Client: The target is a NirD/YgiW/YdeI family stress tolerance protein from Thioalkalivibrio sp.

Target sequence: MTKTNALILTSLLALSAAAPLHADDATTKTVGEVYEERAALEGQQVMVQGEVVKVNAGIMQRNFIHVQDGSGDVLHETNNLVITSQDVAAVGDSVHVTGTVVVDHDLGFGYFYPVLVEEASVTVAE

Starting minibinder: RKEEIERIVEDFEEKIEDADDEEENEITRNFIDDIMRIREENEDLSEEERRLIRRAIRMALYYVMSPPKRRRRR

Co-folded model of the target and the binder:
């Protein structure tokens, strides 16, 4: 046990670089935050990072992709965010989703859903 | 035509009960396609038939929007 443990103290000087940069393009939100803040976010673009947990492809000419990031509340169903997109994704993908928040949206035939992210771009992160 | 819609709904309900998420997607997509085809092919649907179609599509959308099953299953 020597004192040569690599204490990369110089990395501390990059502390200011670790400051969370405000999302200049789309506002970065968690799944739970999209649900909680939906009235303020309606009509705005958000970016959400998460894992694809379900895909319903080819439904009424679009893909319905479900994304979870561990936030939100399962009992209130605010942990699962539904995205519509022309992009493809697979269950298990880590993705960055950017799209428009819509609130109390009629998916058709009188089926209203409290919030979803429409016309999203879905990019596999890894 | 009411009978055909009801048969398609019954078949959907039987298939979807034990489906995993991938099977659910295929079953639900096919169901929606079948119901929509009936809607498009018949110009003179009754109010009752339109109501059945609307209810059938809403039933399918419930599965589309529901979170993934708890994995298991059974």
């Amino acid at each position: 046990m020597t004192k040569t443990n690599a204490l990369i103290l110089t990395s501390l000087l990059a502390l200011s670089a670790a400051a969370p940069l405000h999302a200049d393009d789309a506002t970065t939100k968690t799944v739970g935050e999209v649900y909680e803040e939906r009235a303020a976010l309606e009509g705005q673009q958000v970016m959400v990072q998460g894992e694809v947990v379900k895909v319903n492809a080819g439904i009424m000419q679009r893909n319905f992709i479900h994304v979870q990031d561990g936030s939100g509340d399962v009992l209130h169903e605010t942990n699962n965010l539904v995205i519509t997109s022309q992009d493809v994704a697979a269950v298990g993908d880590s993705v960055h989703v950017t799209g428009t928040v819509v609130v109390d949206h009629d998916l058709g035939f009188g089926y209203f859903y409290p919030v979803l992210v429409e016309e999203a771009s879905v990019t596999v992160a890894e | 035509r009411k009978e055909e819609i009801e048969r398609i709904v019954e078949d959907f309900e039987e298939k979807i009960e034990d489906a995993d998420d991938e099977e659910e997607n295929e079953i639900t997509r096919n169901f929606i396609d079948d119901i929509m085809r009936i809607r498009e092919e018949n110009e003179d649907l009754s109010e009752e038939e339109r109501r059945l179609i609307r209810r059938a599509i809403r039933m399918a959308l419930y599965y589309v929007m529901s979170p993934p099953k708890r994995r298991r299953r059974r």

Consultant: Every structure and every effect of a change discussed here is computed by a model, not measured.

Client: What does R29K/Y62F/P68S do to the binder?

Consultant: Predicted binding is about the same, so the starting design remains the reference. Lys29 keeps the contact with target Gly58 but not Ile59, and Phe62 grazes target Tyr111 as before. Ser68 only brushes target Lys54, where proline rested against both Val53 and Lys54.

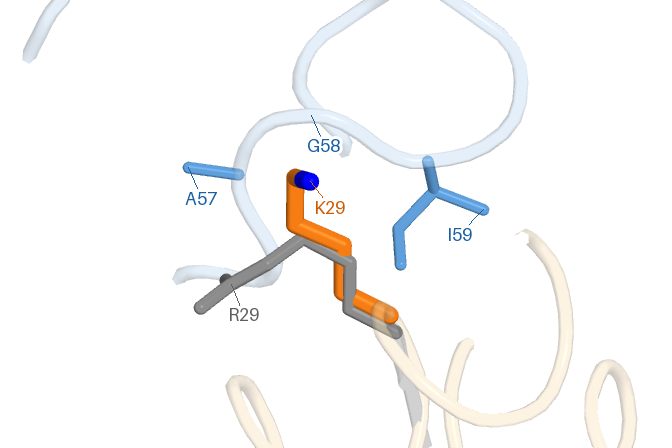
R29K beside target Ala57, Gly58 and Ile59, with the old side chain gray, the new one orange and target residues blue. These views use one predicted model apiece and draw its polar contacts as dashes; some don't hold up in repeat predictions, and the text doesn't count them.

Client: And R29Q/S66L/P67I?

Consultant: That variant is predicted to bind worse. Gln29 trades contact with target Gly58 and Ile59 for a hydrogen bond to the Ala57 backbone. In the binder's loop, Leu66 keeps the backbone bond to target Lys54, while Ile67 reaches target Glu77 as well as Asn80. No single change can be blamed.

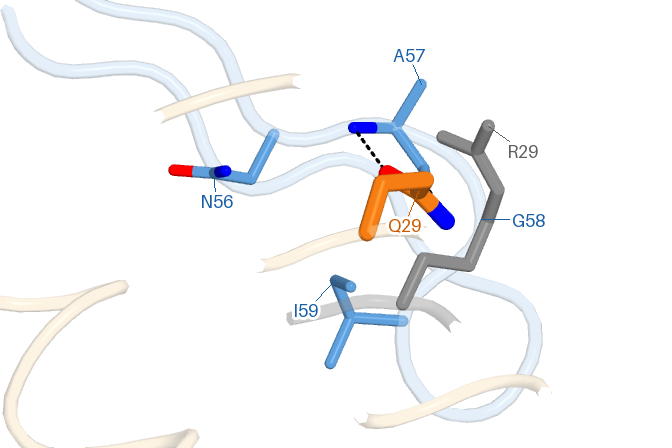
R29Q with target Asn56, Ala57, Gly58 and Ile59.

Client: What about L61V/M65F, in helix 3?

Consultant: Computed binding drops sharply. Val61 touches target Leu107 instead of Met60 and Tyr111, and Phe65 also loses Tyr111. Binder Arg58 and Val64 each lose a hydrogen bond. Flexible methionine may fit the target's hydrophobic patch around Phe64, Val82 and Tyr113 better than a rigid ring.

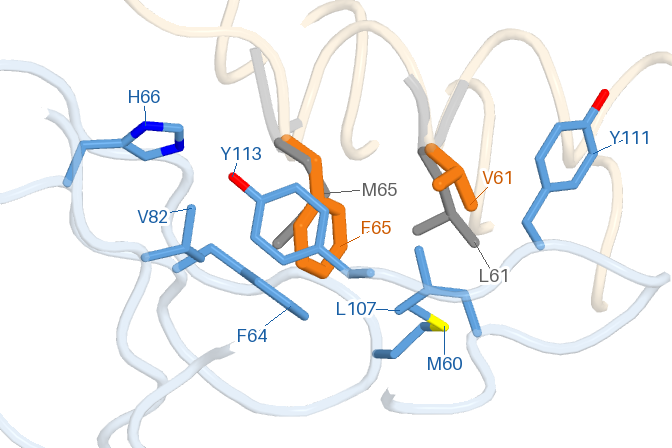
L61V/M65F among target Met60, Phe64, Val82, Leu107, Tyr111 and Tyr113.

Client: How does N25A/I32V, in helix 2, fare?

Consultant: It comes out ahead in the prediction and becomes the reference. Ala25 still meets target Asn56, Val32 leaves target Ile59 and skims Met60, and binder Ile57 gains contact with that methionine. Smaller side chains may let the helices settle differently against the target.

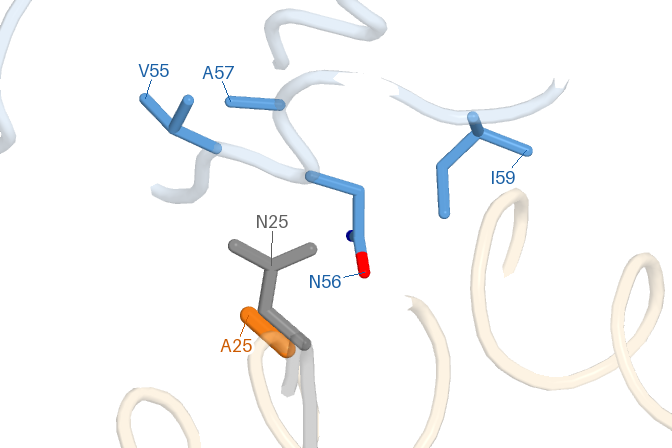
N25A near target Val55, Asn56, Ala57 and Ile59.

Client: What happens with M36V/Y63K/V64A?

Consultant: Computed binding goes down. Val36 loses target Phe109, as do binder Arg39, Arg54 and Ile57, and Ala64 no longer reaches target Ile59. Lys63 preserves the backbone bond to target Lys54. New contacts form elsewhere but apparently do not compensate.

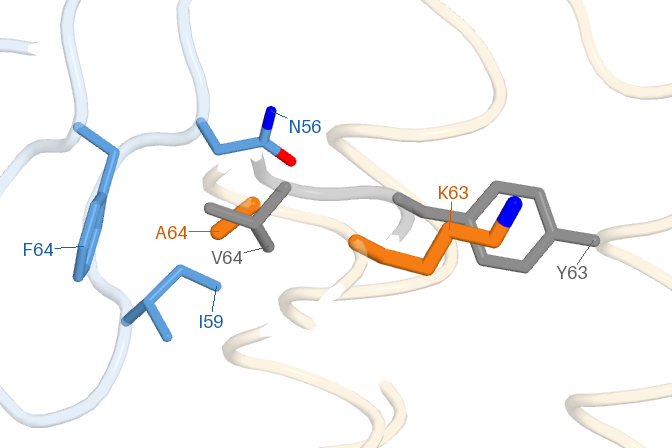
Y63K/V64A with target Asn56, Ile59 and Phe64.

Client: And R29K/L61F?

Consultant: The pair is predicted to be tolerated, without gain, so the reference stands. Lys29 rests on target Gly58, which arginine only grazed. Phe61 meets the same target residues as leucine, Met60, Leu107 and Tyr111, suggesting room for a ring.

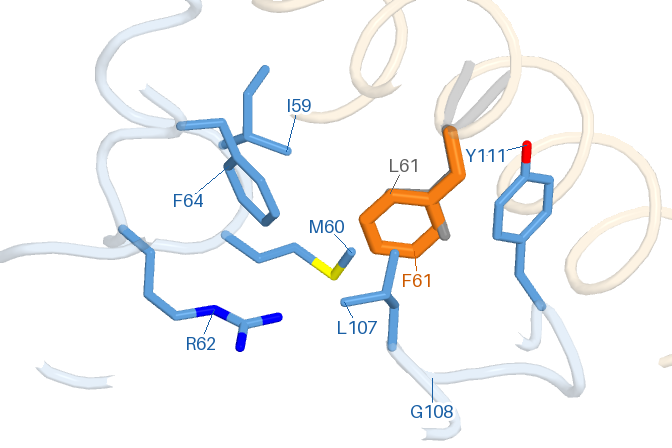
L61F among target Met60, Leu107, Gly108 and Tyr111.

Client: What does R29V/R54V/L61I do?

Consultant: It comes out behind in the prediction. Val29 contacts target Ile59, and Val54 and Ile61 keep their predecessors' partners. However, binder Ala25 loses target Asn56, and binder Met65 loses target Tyr111, so the cost may be indirect.

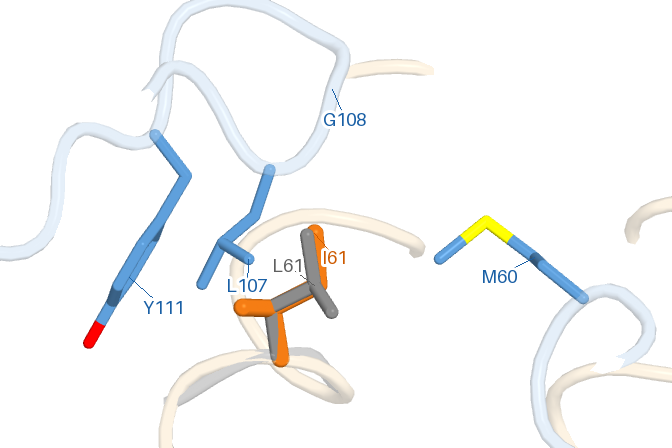
L61I beside target Met60, Leu107, Gly108 and Tyr111.

Client: How about V9S/Y63R/V64T?

Consultant: Computed binding holds level, and the changes are not kept. Position 9 has no steady target contact, and Arg63 retains the backbone bond to target Lys54. Thr64, shaped like valine, keeps target Asn56, Phe64 and His66 but loses Ile59, so that contact seems dispensable here.

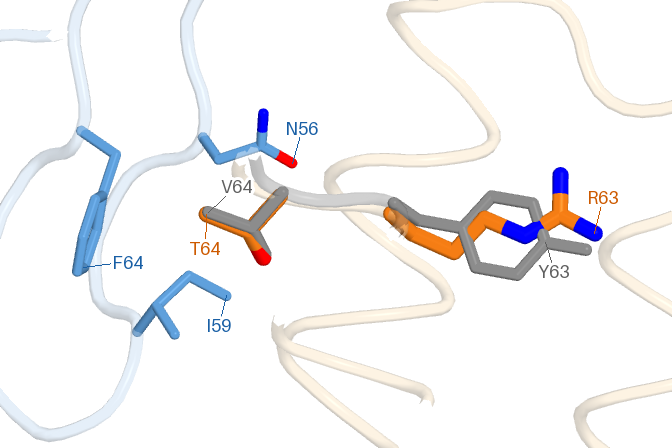
Y63R/V64T near target Asn56, Ile59 and Phe64.

Client: And I57L/L61M/V64E?

Consultant: By the model, this variant is far less likely to bind. Leu57 and Met61 both lose target Met60, though Met61 gains Phe64 and Phe109. Glu64 keeps valine's partners, which puts a charge against the target's hydrophobic Ile59 and Phe64, plausibly an expensive place to shed water.

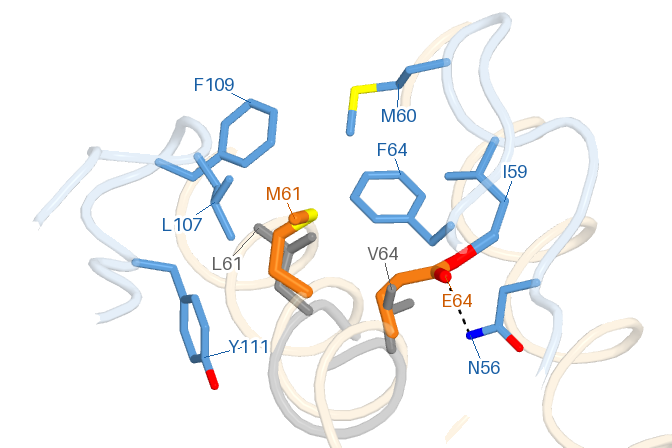
L61M/V64E among target Ile59, Met60, Phe64 and Phe109.

Client: What comes of A25F/T28Y/S66E?

Consultant: It is predicted to be severely damaging. Phe25 spreads from target Asn56 onto Ala57 and Ile59, Tyr28 finds no steady partner, and Glu66 keeps its backbone bond. The salt bridge from binder Glu24 to target Lys54 disappears, perhaps because the added bulk displaces helix 2.

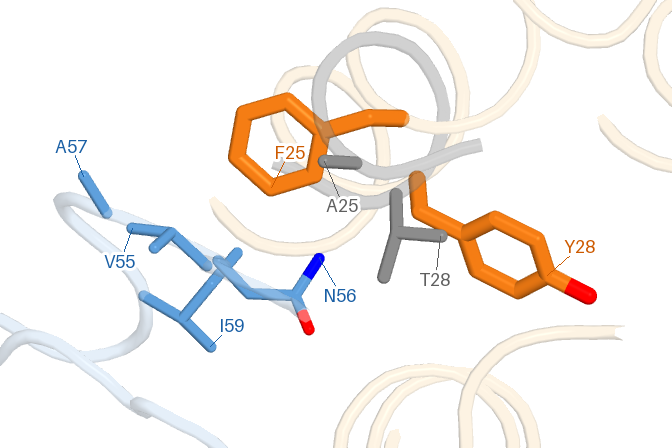
A25F/T28Y with target Val55, Asn56, Ala57 and Ile59.

Client: What about I57M/V64I/P67V?

Consultant: The prediction is essentially unchanged, and so is the reference. Met57 and Ile64 stay hydrophobic and keep the same partners, while Val67 adds target Glu77. Binder Met65 gains a backbone bond to target Tyr113, possibly offsetting contacts lost at target Phe109 and Met60.

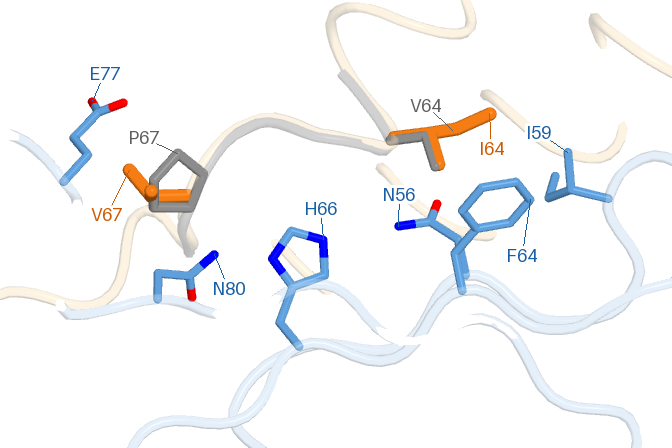
V64I/P67V beside target Ile59, Phe64, Glu77 and Asn80.

Client: And V32F/R39H/R58N?

Consultant: This one is predicted to bind worse. Phe32 gains target Ile59, and His39 still meets target Phe109. Arg58 hydrogen-bonded to the backbone of target Phe109 and Gly110 and lay against Phe109. The shorter Asn58 keeps only the Phe109 bond and a Tyr111 contact, so reach may matter.

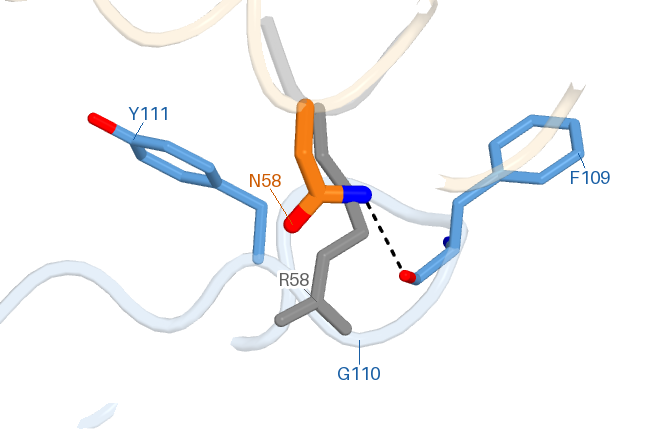
R58N with target Phe109, Gly110 and Tyr111.

Client: How does R39Y/R58E/V64I compare?

Consultant: It falls behind in the prediction. Tyr39 loses target Phe109, and Glu58, whose carboxylate cannot donate hydrogen bonds, loses arginine's bonds to the target backbone. Ile64 keeps its contacts and appears in a tolerated variant, which points toward the other two changes.

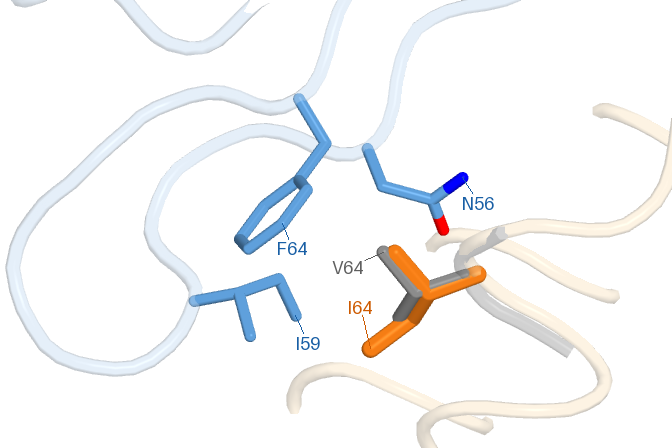
V64I near target Asn56, Ile59 and Phe64.

Client: What does V64A/R72K do?

Consultant: Computed binding declines. Position 72 has no steady target contact, making Ala64 the likelier cause. It loses target Ile59, but so does the tolerated threonine. Both alanine variants also pull binder residues 36, 39 and 57 off target Phe109, so a branched side chain may help seat the binder.

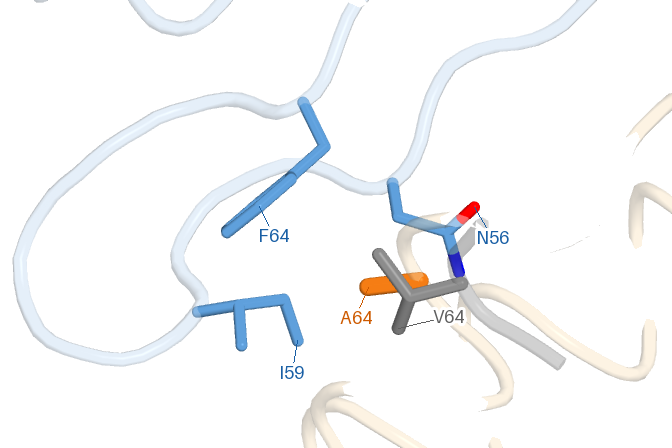
V64A beside target Asn56, Ile59 and Phe64.

Client: And I16V/I57M/L61F?

Consultant: This variant is predicted to bind better and becomes the reference. Met57 keeps target Met60 and Phe109, while Phe61 exchanges target Met60 for Gly108 and retains Leu107 and Tyr111. Binder Val64 regains a backbone bond to target Asn56, and Val16 makes no steady contact. I57M and L61F each appear in neutral variants, so the gain may need the combination.

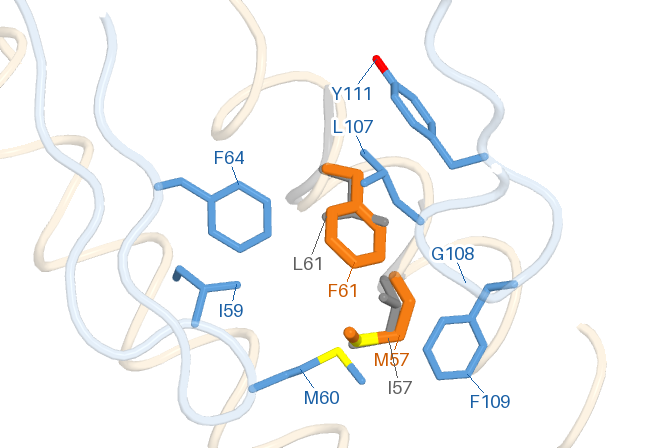
I57M/L61F among target Met60, Leu107, Gly108, Phe109 and Tyr111.

Client: How about R29L/D33S/P67E?

Consultant: The model finds it less likely to bind. Leu29 and Glu67 keep the old partners, Ser33 loses a faint touch on target Gly58, and binder Ala25 loses target Asn56. Repulsion between Glu67 and target Glu77 is possible, but the contacts explain little.

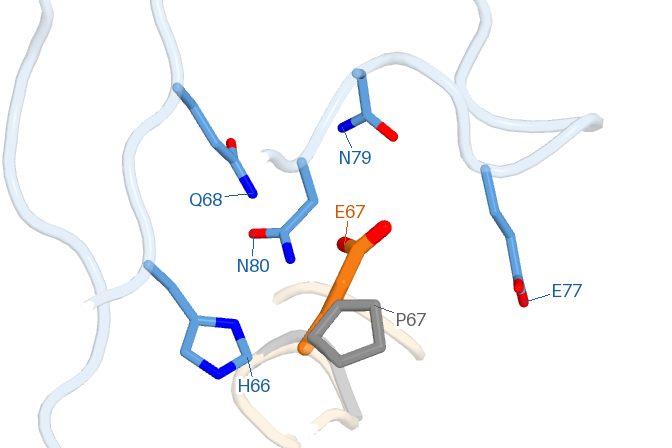
P67E near target His66, Gln68, Glu77 and Asn80.

Client: What happens with T28Y/R58W/M65I?

Consultant: Predicted binding falls steeply. Ile65 loses target Phe64, and Trp58 shifts its packing from target Phe109 to Gly110 while keeping the hydrogen bond. Tyr28 only skims target Ile59, and binder Glu24 loses its salt bridge, as in the other T28Y variant. Any of the three could contribute.

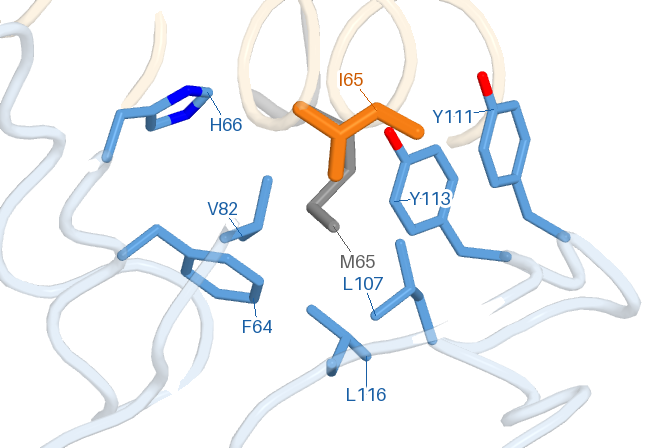
M65I among target Phe64, Val82, Leu107, Tyr111 and Tyr113.

Client: And R1P/R29K/E40D?

Consultant: It is predicted to be advantageous, and all three changes are kept. Lys29 holds target Gly58 and releases Ile59, while positions 1 and 40 have no steady target contact before or after. R29K also occurs in two neutral variants, and the contacts do not explain this gain.

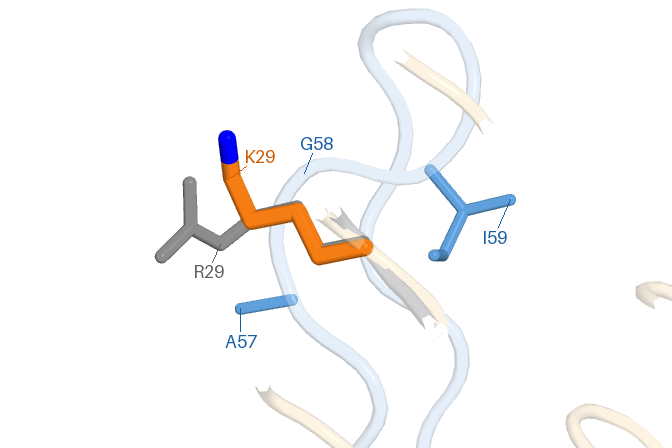
R29K with target Ala57, Gly58 and Ile59.

Client: Which design is best overall?

Consultant: That last one, carrying R1P/I16V/N25A/R29K/I32V/E40D/I57M/L61F. It is predicted to bind far better than the start, with a confidently modelled interface.

Final sequence: PKEEIERIVEDFEEKVEDADDEEEAEITKNFVDDIMRIRDENEDLSEEERRLIRRAMRMAFYYVMSPPKRRRRR

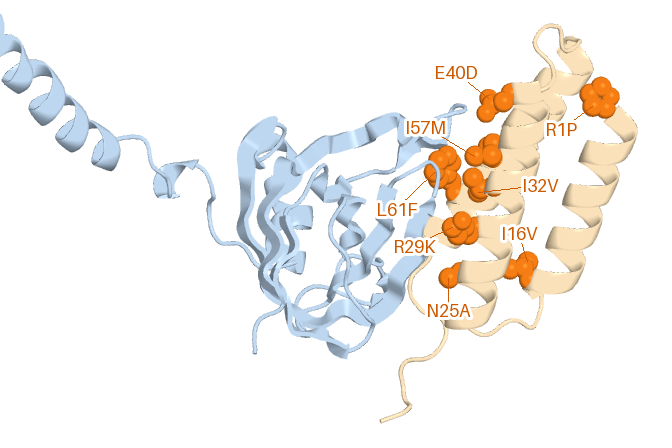
The final complex, with the target pale blue, the binder pale orange and side chains that differ from the start as orange spheres.

Client: So what does this target want from a binder?

Consultant: The predictions favor a hydrophobic face on helix 3, although changes always come in groups, so each preference is an inference. Binder Met57 covers target Met60 and Phe109, Phe61 lies against target Leu107 and Tyr111, and Met65 fills the patch around target Phe64, Val82 and Tyr113. Binder position 64 suits an uncharged, branched residue such as valine, and position 58 suits arginine, alongside target Phe109 and Tyr111.

Around that core, target Lys54 takes a salt bridge from binder Glu24 and backbone bonds from positions 63 and 66. On helix 2, the predictions favor small residues at 25 and 32, lysine or arginine at 29, and methionine at 36. They disfavor variants with aromatic bulk at 25 or 28, valine or isoleucine at 61, alanine or glutamate at 64, glutamate at 66 or 67, or a replacement for Arg58 or Met65.